# Reading a nanobody interface on a CTLH domain-containing protein

The target is an archaeal CTLH domain-containing protein: MVEPGLTHRFPMLRRAIEHQVVQGRFDESLRLVEELFSLAPDDAGLSKLKARFAADLVKRAVQAQKIEAASRIVELFESKVPAAHLGDQERQALKRAKEDLVSL

The starting binder is a nanobody (VHH): QLQLQESGPGLVKPSETLSLTCTVSGGSIRIGVLLWGWIRQPPGKGLEWIGHISYSGSANYNPSLENRVTISVDTSKNQFSLKLSSVTAADTAVYYCARYLKEYPGGVELGYRGQGTLVTVSS

The predicted pose of the binder on its target:
């Protein structure tokens, strides 16, 4: 049985997060980010989409000097999304985003 | 630029408590993908991990030291600290505060450390 809102919920949440982020409102977006990363945790394909979105958000947050928010995005992702669902491409993208976050 | 600066007494008497503070500047301690910790190097020996703590207070310690060590964090001062009780001459070392990156799905990687401060345990 598929919950009707689940298939629409990911793109709806992504759009809502994007709306906040283009306005520089990274802290305000964190509740929505947590919800998005929590969707359908058994779906490995969705986990890969979550990872790509997370890497993008982190890079944008870092570029906007929102370092604590960038860290929160990574923390939320890693707590909600199983590592086993990710391939090398997703892991590499996230590693690079984390390195940018903490780089000297 | 990020800097980690150790401070505290350079001389501690045997049986007393070694107490050090690390002041973090050039960046916030409230970064959840990071851990804040302590390592030491006794004279003529290699580096020994003491422990680390998240900014929220979750700590992990070297099992060989865990009954004598406490690491604390004060986010309002952007500082974290080390207390090592019941010291002996064996605790004489250069002490470094350090910043670790949490790895996914688990583990940590040492990313940065301070210049270190010598603490001598002597009568």
């Amino acid at each position: 049985m598929v919950e009707p809102g689940l298939t629409h919920r990911f793109p709806m949440l992504r759009r809502a997060i994007e709306h906040q982020v283009v306005q520089g409102r990274f802290d305000e977006s964190l509740r929505l980010v947590e919800e998005l990363f929590s969707l359908a945790p058994d779906d490995a394909g969705l986990s890969k989409l979550k990872a790509r979105f997370a890497a993008d958000l982190v890079k944008r947050a870092v570029q906007a000097q929102k370092i604590e928010a960038a860290s929160r995005i990574v923390e939320l992702f890693e707590s909600k999304v199983p590592a086993a669902h990710l391939g090398d491409q997703e892991r590499q993208a996230l590693k690079r985003a984390k390195e940018d976050l903490v780089s000297l | 630029q990020l800097q980690l600066q150790e401070s505290g007494p350079g001389l501690v008497k045997p049986s007393e408590t070694l107490s050090l503070t690390c002041t973090v500047s050039g960046g916030s301690i409230r970064i959840g993908v990071l851990l804040w910790g302590w390592i030491r190097q006794p004279p003529g020996k290699g580096l020994e991990w003491i422990g680390h703590i998240s900014y929220s207070g979750s700590a992990n310690y070297n099992p060989s030291l865990e009954n004598r060590v406490t690491i604390s964090v004060d986010t309002s001062k952007n500082q974290f600290s080390l207390k090592l009780s019941s010291v002996t001459a064996a605790d004489t070392a250069v002490y470094y505060c350090a910043r670790y990156l949490k790895e996914y799905p688990g583990g940590v990687e040492l990313g940065y450390r301070g210049q270190g401060t010598l603490v001598t345990v002597s009568s």

The site is largely helical. One target stretch, from I67 to E78, mixes nonpolar side chains with S71 and acidic residues, and leads into a corner around V81, P82, A83 and L86. Another runs from L94 past K95 and K98 to V102 and the C-terminal L104.

Residues are numbered sequentially along each chain, not by an antibody scheme. Every structure and outcome here comes from computation, and none from measurement.

## CDR1 and its surroundings

Problem: What do G32Y and V33Q do to the starting design?

Solution: The modelled interface deteriorates sharply. Binder G32 originally hydrogen-bonds through its backbone to target S71 and E75, while binder V33 bonds to S71 and rests against it and target V74. The mutant cannot be placed reliably, perhaps because bulkier residues obstruct this close approach.

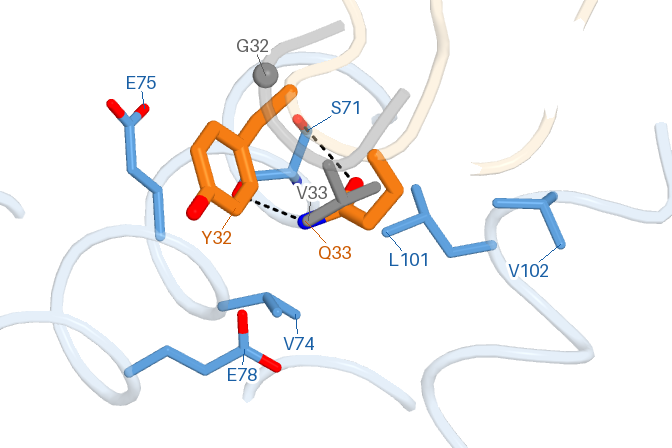
G32Y and V33Q near target S71, V74 and E75, with old side chains gray, new ones orange and target residues blue. Here and below, any dashes link polar atoms that lie close in one sampled model; only those that persist from model to model count as bonds in the text.

Problem: How does R30P fare on its own?

Solution: Predicted binding is greatly reduced. Binder R30 forms a salt bridge with target E68, whereas the mutant has no dependable docking. Proline removes the charge and restricts the backbone, and either could matter.

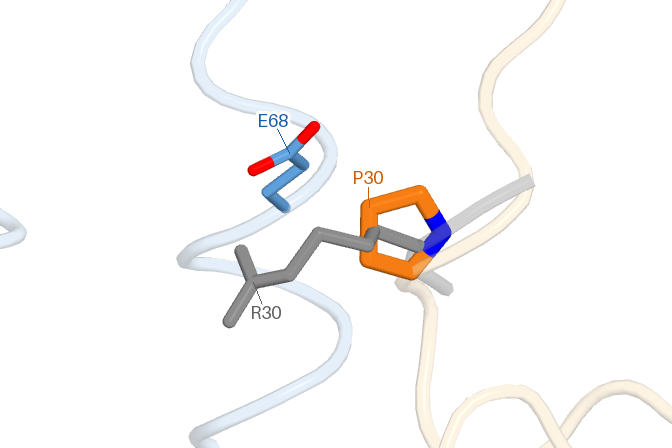
R30P, overlaid on the earlier pose, beside target E68.

Problem: What happens when I31Y is paired with Y104V in CDR3?

Solution: A large loss of predicted binding follows. Binder I31 lies against target I67 and E68. Binder Y104 covers target F77, E78, A83 and L86 and hydrogen-bonds to the backbone of V81 and A83. Valine lacks that reach, but the mutant's placement is uncertain and either substitution could be responsible.

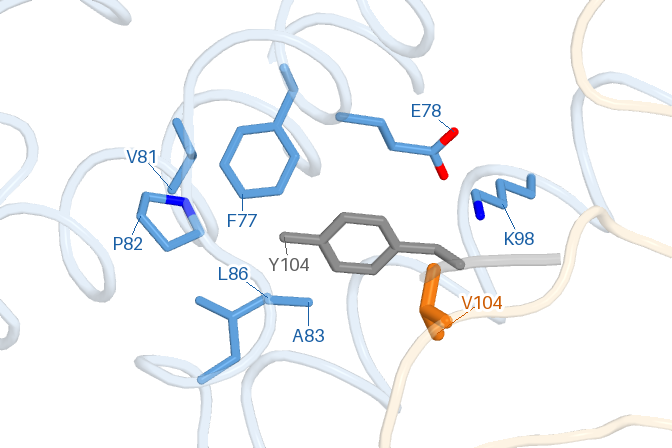
Y104V among target F77, E78, V81, A83 and L86.

Problem: What about rings in CDR1, with I31H and L34F?

Solution: The modelled interface is far worse. Aliphatic contacts from binder I31 to target I67 and E68, and from binder L34 to target V102, give way to an unresolved arrangement. One or both rings may fit poorly.

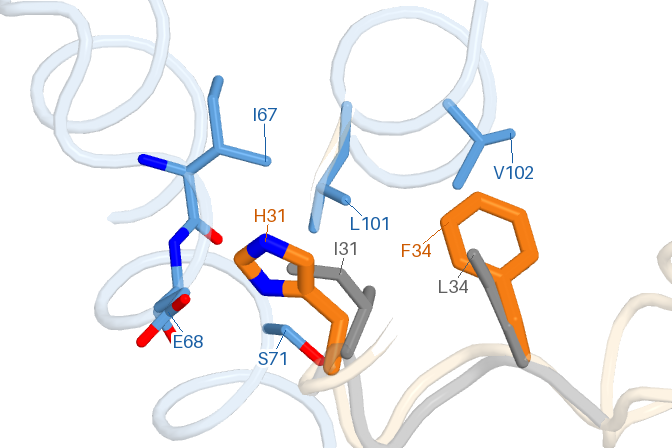
I31H and L34F, overlaid on the earlier pose, near target I67, E68 and V102.

Problem: How does the design respond to S28M and G32S?

Solution: Predicted binding falls steeply. Methionine cannot reproduce the side-chain hydrogen bond from binder S28 to target E68, and even serine may crowd the spot where binder G32 meets target S71 and E75. Without a trustworthy model of the mutant, both remain inferences.

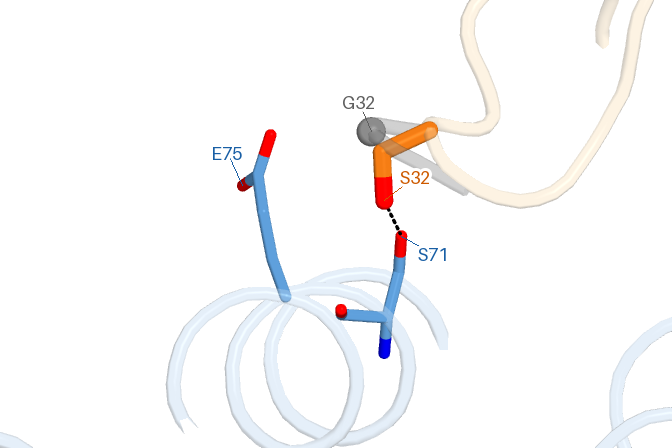
G32S beside target S71 and E75.

## CDR3, CDR1 and the helices they face

Problem: What does R99M do at the base of CDR3?

Solution: The modelled interface improves, making this the running best. Binder R99 hydrogen-bonds to the backbone of target V102, and M99 instead packs against that valine. Binder E109 also gains a salt bridge with target K95. A neutral, nonpolar side chain plausibly suits a valine on a stretch already carrying lysines.

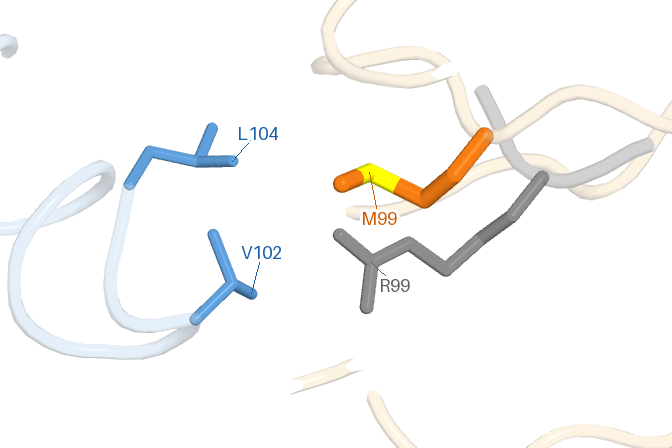
R99M near target V102 and L104.

Problem: With M99 carried forward, what comes of G32N and E109D?

Solution: Predicted binding is much reduced. In the running best, binder G32 hydrogen-bonds to target S71 and binder E109 pairs with target K95. No convincing complex emerges for the mutant, possibly because asparagine needs more room or aspartate falls short of the lysine.

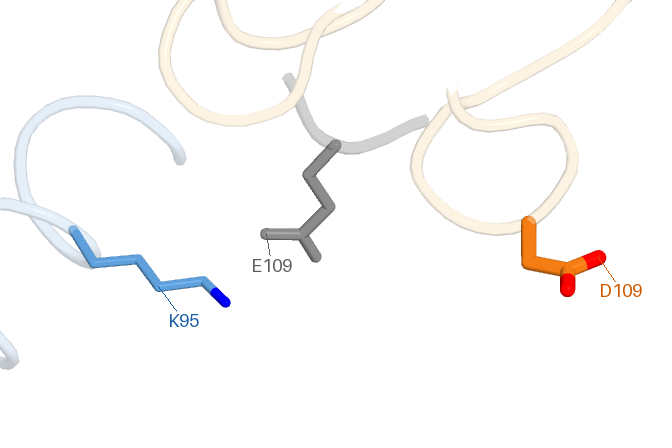
E109D, overlaid on the earlier pose, with target K95.

Problem: What is the effect of R30Y alone?

Solution: The modelled interface deteriorates badly. Binder R30 only grazes target E68 in the running best, so its contacts do not explain why the tyrosine mutant lacks a reliable placement.

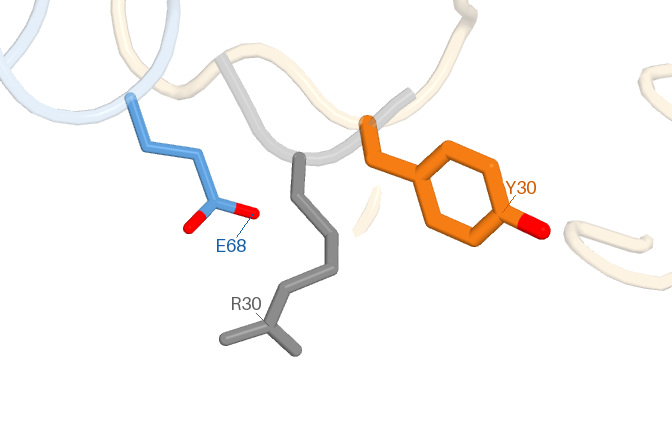
R30Y beside target E68.

Problem: Where do L34A and K102D lead?

Solution: They lead to far weaker predicted binding. Binder L34 touches target V102, and the backbone of binder K102 hydrogen-bonds to target K98, but the mutant's contacts cannot be read with confidence. Lost nonpolar bulk and a reversed charge in CDR3 are both candidate causes.

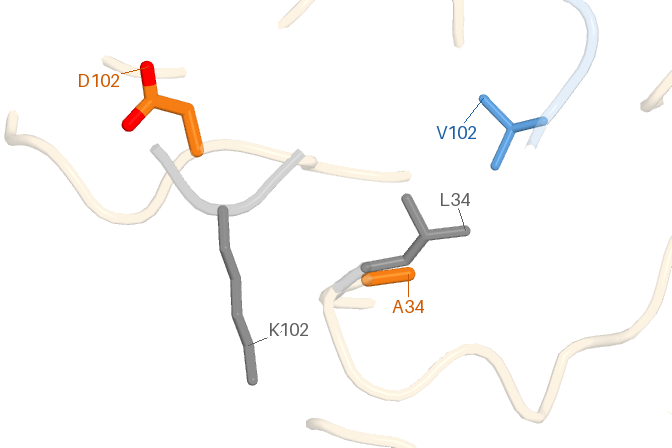
L34A and K102D, overlaid on the earlier pose, with target V102.

Problem: How do the conservative substitutions Y104F and E109D fare?

Solution: Predicted binding drops heavily, and the docking becomes uncertain. Phenylalanine lacks the hydroxyl that binder Y104 offers the backbone of target V81 and A83, while aspartate shortens the acid facing target K95. Both mutants containing E109D fare poorly, so the hydroxyl's role is not isolated.

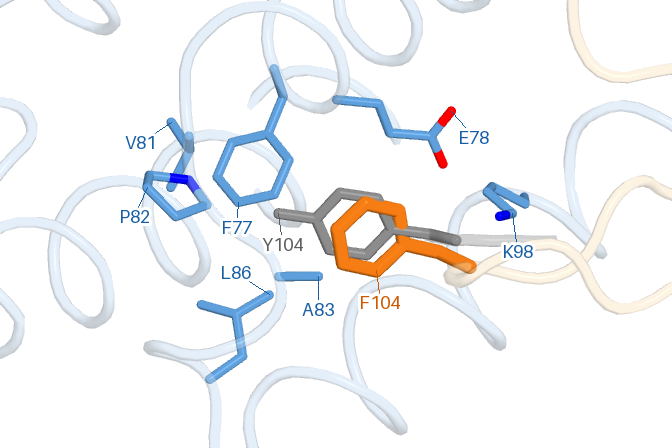
Y104F among target F77, E78, V81, A83 and L86.

Problem: What if R30Y comes with G32W?

Solution: The modelled interface worsens greatly, leaving no clear binding mode. Binder R30 had only brushed target E68, and tryptophan may block the backbone bond from binder G32 to target S71. However, R30Y is already very costly alone.

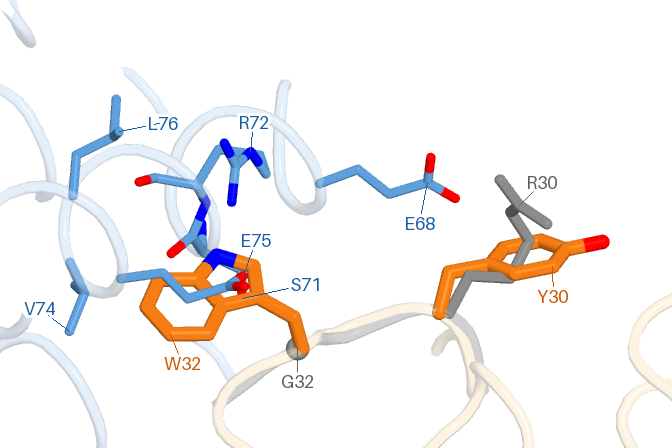
R30Y and G32W, overlaid on the earlier pose, near target E68, S71 and E75.

Problem: What do I31L and E109A do together?

Solution: Predicted binding is strongly reduced. Leucine keeps binder position 31 aliphatic for target I67 and E68, whereas alanine cannot form the salt bridge to target K95. That makes E109A the more drastic chemical change, though the mutant's model is too uncertain to assign blame.

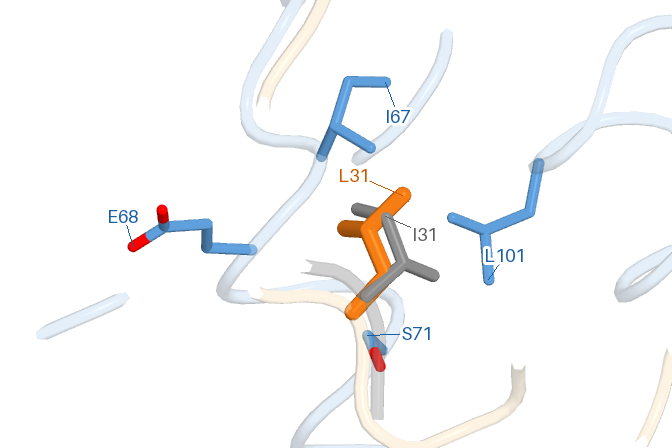
I31L near target I67, E68, S71 and L101.

## Around the CDR3 tip

Problem: What follows from E103L and P105G, on either side of binder Y104?

Solution: Predicted binding is improved, and both substitutions join the running best. Binder position 103 skims target K98 before and after, and G105 retains little of the proline's packing on target A83.

Elsewhere, binder L2, V33 and L101 gain packing on target L104, E75 and K95, respectively. Binder S28 and I31 lose their hold on target E68, as binder M99 does on target V102. The substituted residues' own contacts do not explain the gain, which may come from a more flexible loop settling differently.

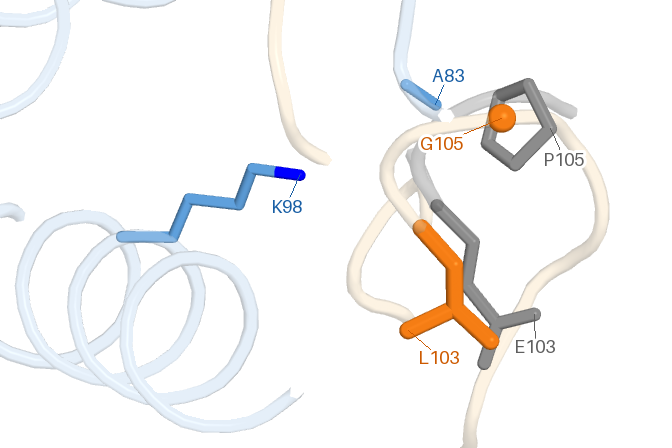
E103L and P105G with target A83 and K98.

Problem: How do Y104G and Y112F compare with this running best?

Solution: The modelled interface deteriorates. Binder Y104 packs against target F77, E78, A83, L86 and L94 and bonds to the backbone of V81 and P82, while glycine hardly reaches the surface. Binder R30 also loses its salt bridge to target E68.

Binder F112 sits more firmly on target L104 than the tyrosine does, and binder L2 and G26 gain backbone hydrogen bonds to target S103. These apparently cannot make up for the losses.

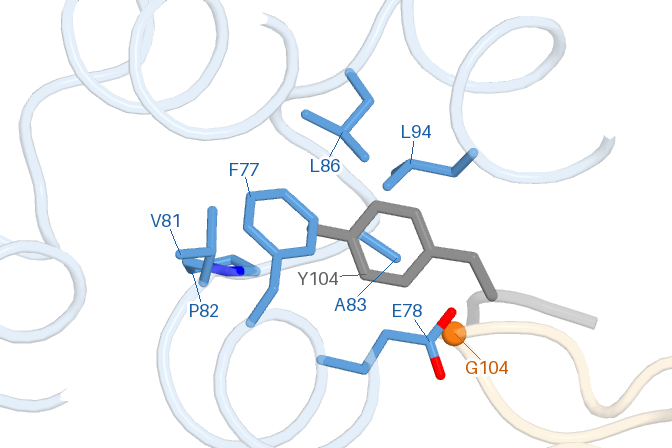
Y104G among target F77, E78, P82, A83, L86 and L94.

## Side-chain packing across both loops

Problem: What happens with I31L and L34V?

Solution: The modelled interface improves, and this pair is carried forward. Binder I31 contacts target I67 and L101, whereas L31 lies along target I67, E68 and S71. Binder position 34 stays marginal to target V102.

Binder S28 now bonds to and packs against target E68, and binder G32 regains its bond to target E75, although the recently gained packing by binder L2, V33 and L101 disappears. CDR1 may simply sit better on its helix. Leucine's acceptance here also points toward E109A in the earlier pairing, though the background differs.

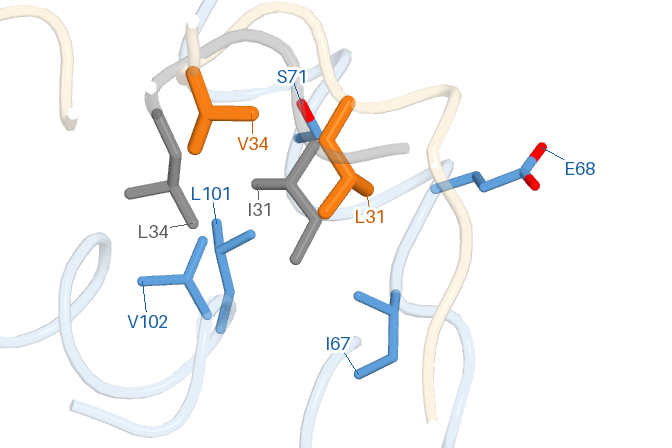
I31L and L34V near target I67, E68, S71 and V102.

Problem: What do M99V and L103F bring?

Solution: They bring a large reduction in predicted binding. Binder M99 rests on target V102 in the running best, but valine keeps no consistent target contact. Binder position 103 remains at the fringe of target K95 and K98. Lost reach at 99 is a plausible cause, though not an isolated one.

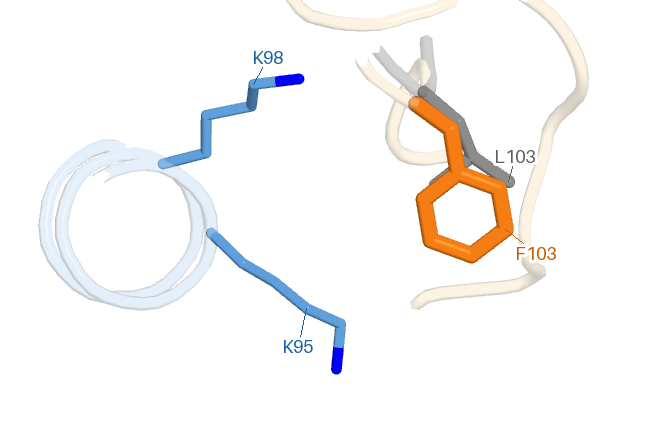
L103F near target K95 and K98.

Problem: What does K102Y do by itself?

Solution: Predicted binding is reduced. The backbone hydrogen bond to target K98 survives, and binder L31 even gains packing on target L101, so the contacts do not explain the decline. Lysine may help through charge or loop shape.

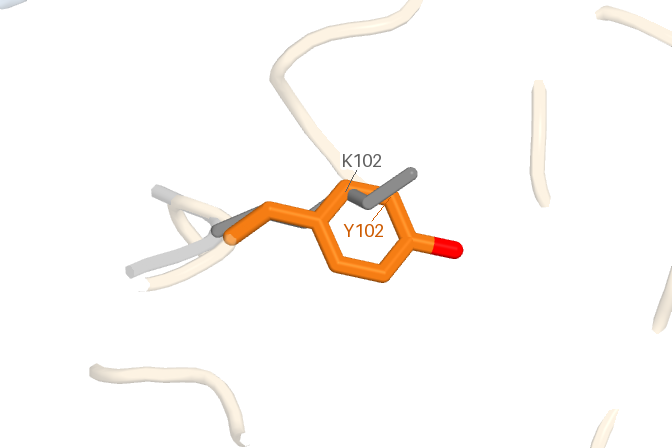
K102Y, with no target residue close enough to be drawn.

Problem: How does the design take G105L and G111F?

Solution: Predicted binding is essentially unchanged, so the running best stays. Where the glycines scarcely meet the target, binder L105 packs on target A83 and binder F111 on target E99 and V102. Binder Y104 loses its bond to the backbone of target P82, which may offset the added packing.

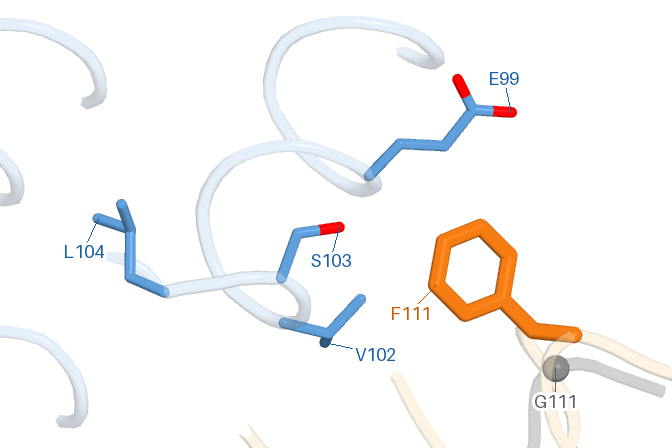
G111F near target E99, V102, S103 and L104.

Problem: What is the result of L31H and Y104I?

Solution: The modelled interface deteriorates severely. Binder position 31 leaves target I67, E68 and S71 for target L101 and V102. Binder V34 gains packing on V102, but binder S28 and R30 lose contacts with target E68. Binder I104 touches target E78, A83 and L94, without the tyrosine's hydrogen bonds or its packing on target F77 and L86. Both loops appear less well anchored.

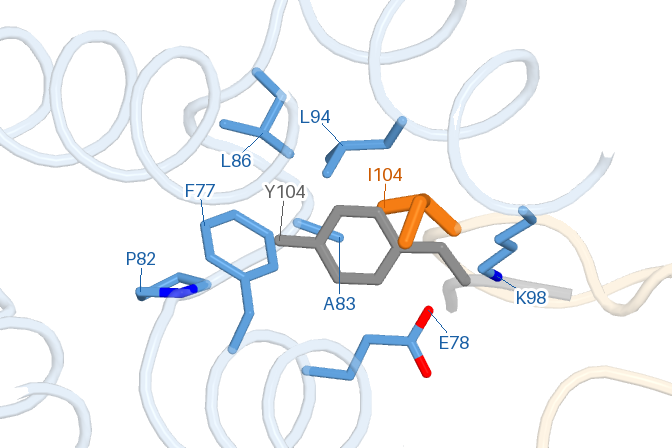
Y104I among target F77, E78, A83, L86 and L94.

## The whole interface

The best design overall carries I31L, L34V, R99M, E103L and P105G, and its predicted binding is far better than the start's: QLQLQESGPGLVKPSETLSLTCTVSGGSIRLGVVLWGWIRQPPGKGLEWIGHISYSGSANYNPSLENRVTISVDTSKNQFSLKLSSVTAADTAVYYCAMYLKLYGGGVELGYRGQGTLVTVSS

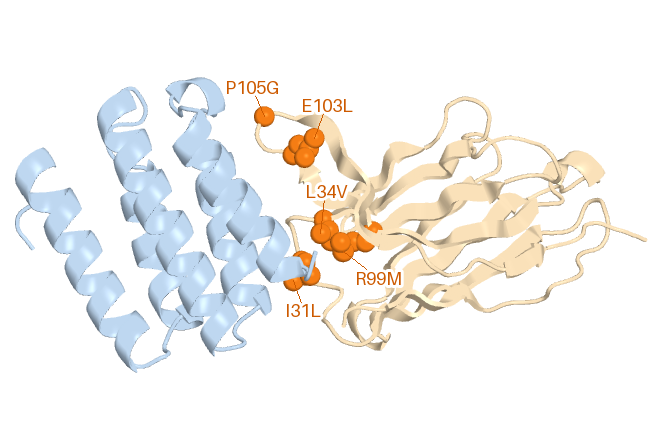
The final complex, with the target pale blue, the binder pale orange and side chains that differ from the start as orange spheres.

In this confidently modelled interface, the predictions favor a CDR1 lying close along the target helix. Binder S28 and R30 offer a hydroxyl and a positive charge to target E68, and aliphatic L31 covers target I67. Compact G32 and V33 bring the binder's backbone to target S71.

In CDR3, they favor a long nonpolar M99 against target V102, binder L101 and K102 at target K98, and glutamate at binder 109 for target K95. Binder Y104 supplies both a ring for the patch around target F77 and L86 and a hydroxyl for the neighboring backbone.

The predictions argue against proline or tyrosine at binder 30 and tyrosine at 102. On the evidence of paired substitutions, they also disfavor rings at 31, anything larger than glycine at 32, shorter side chains at 99 or 109, and replacing Y104. Extra packing alone does not guarantee better predicted binding.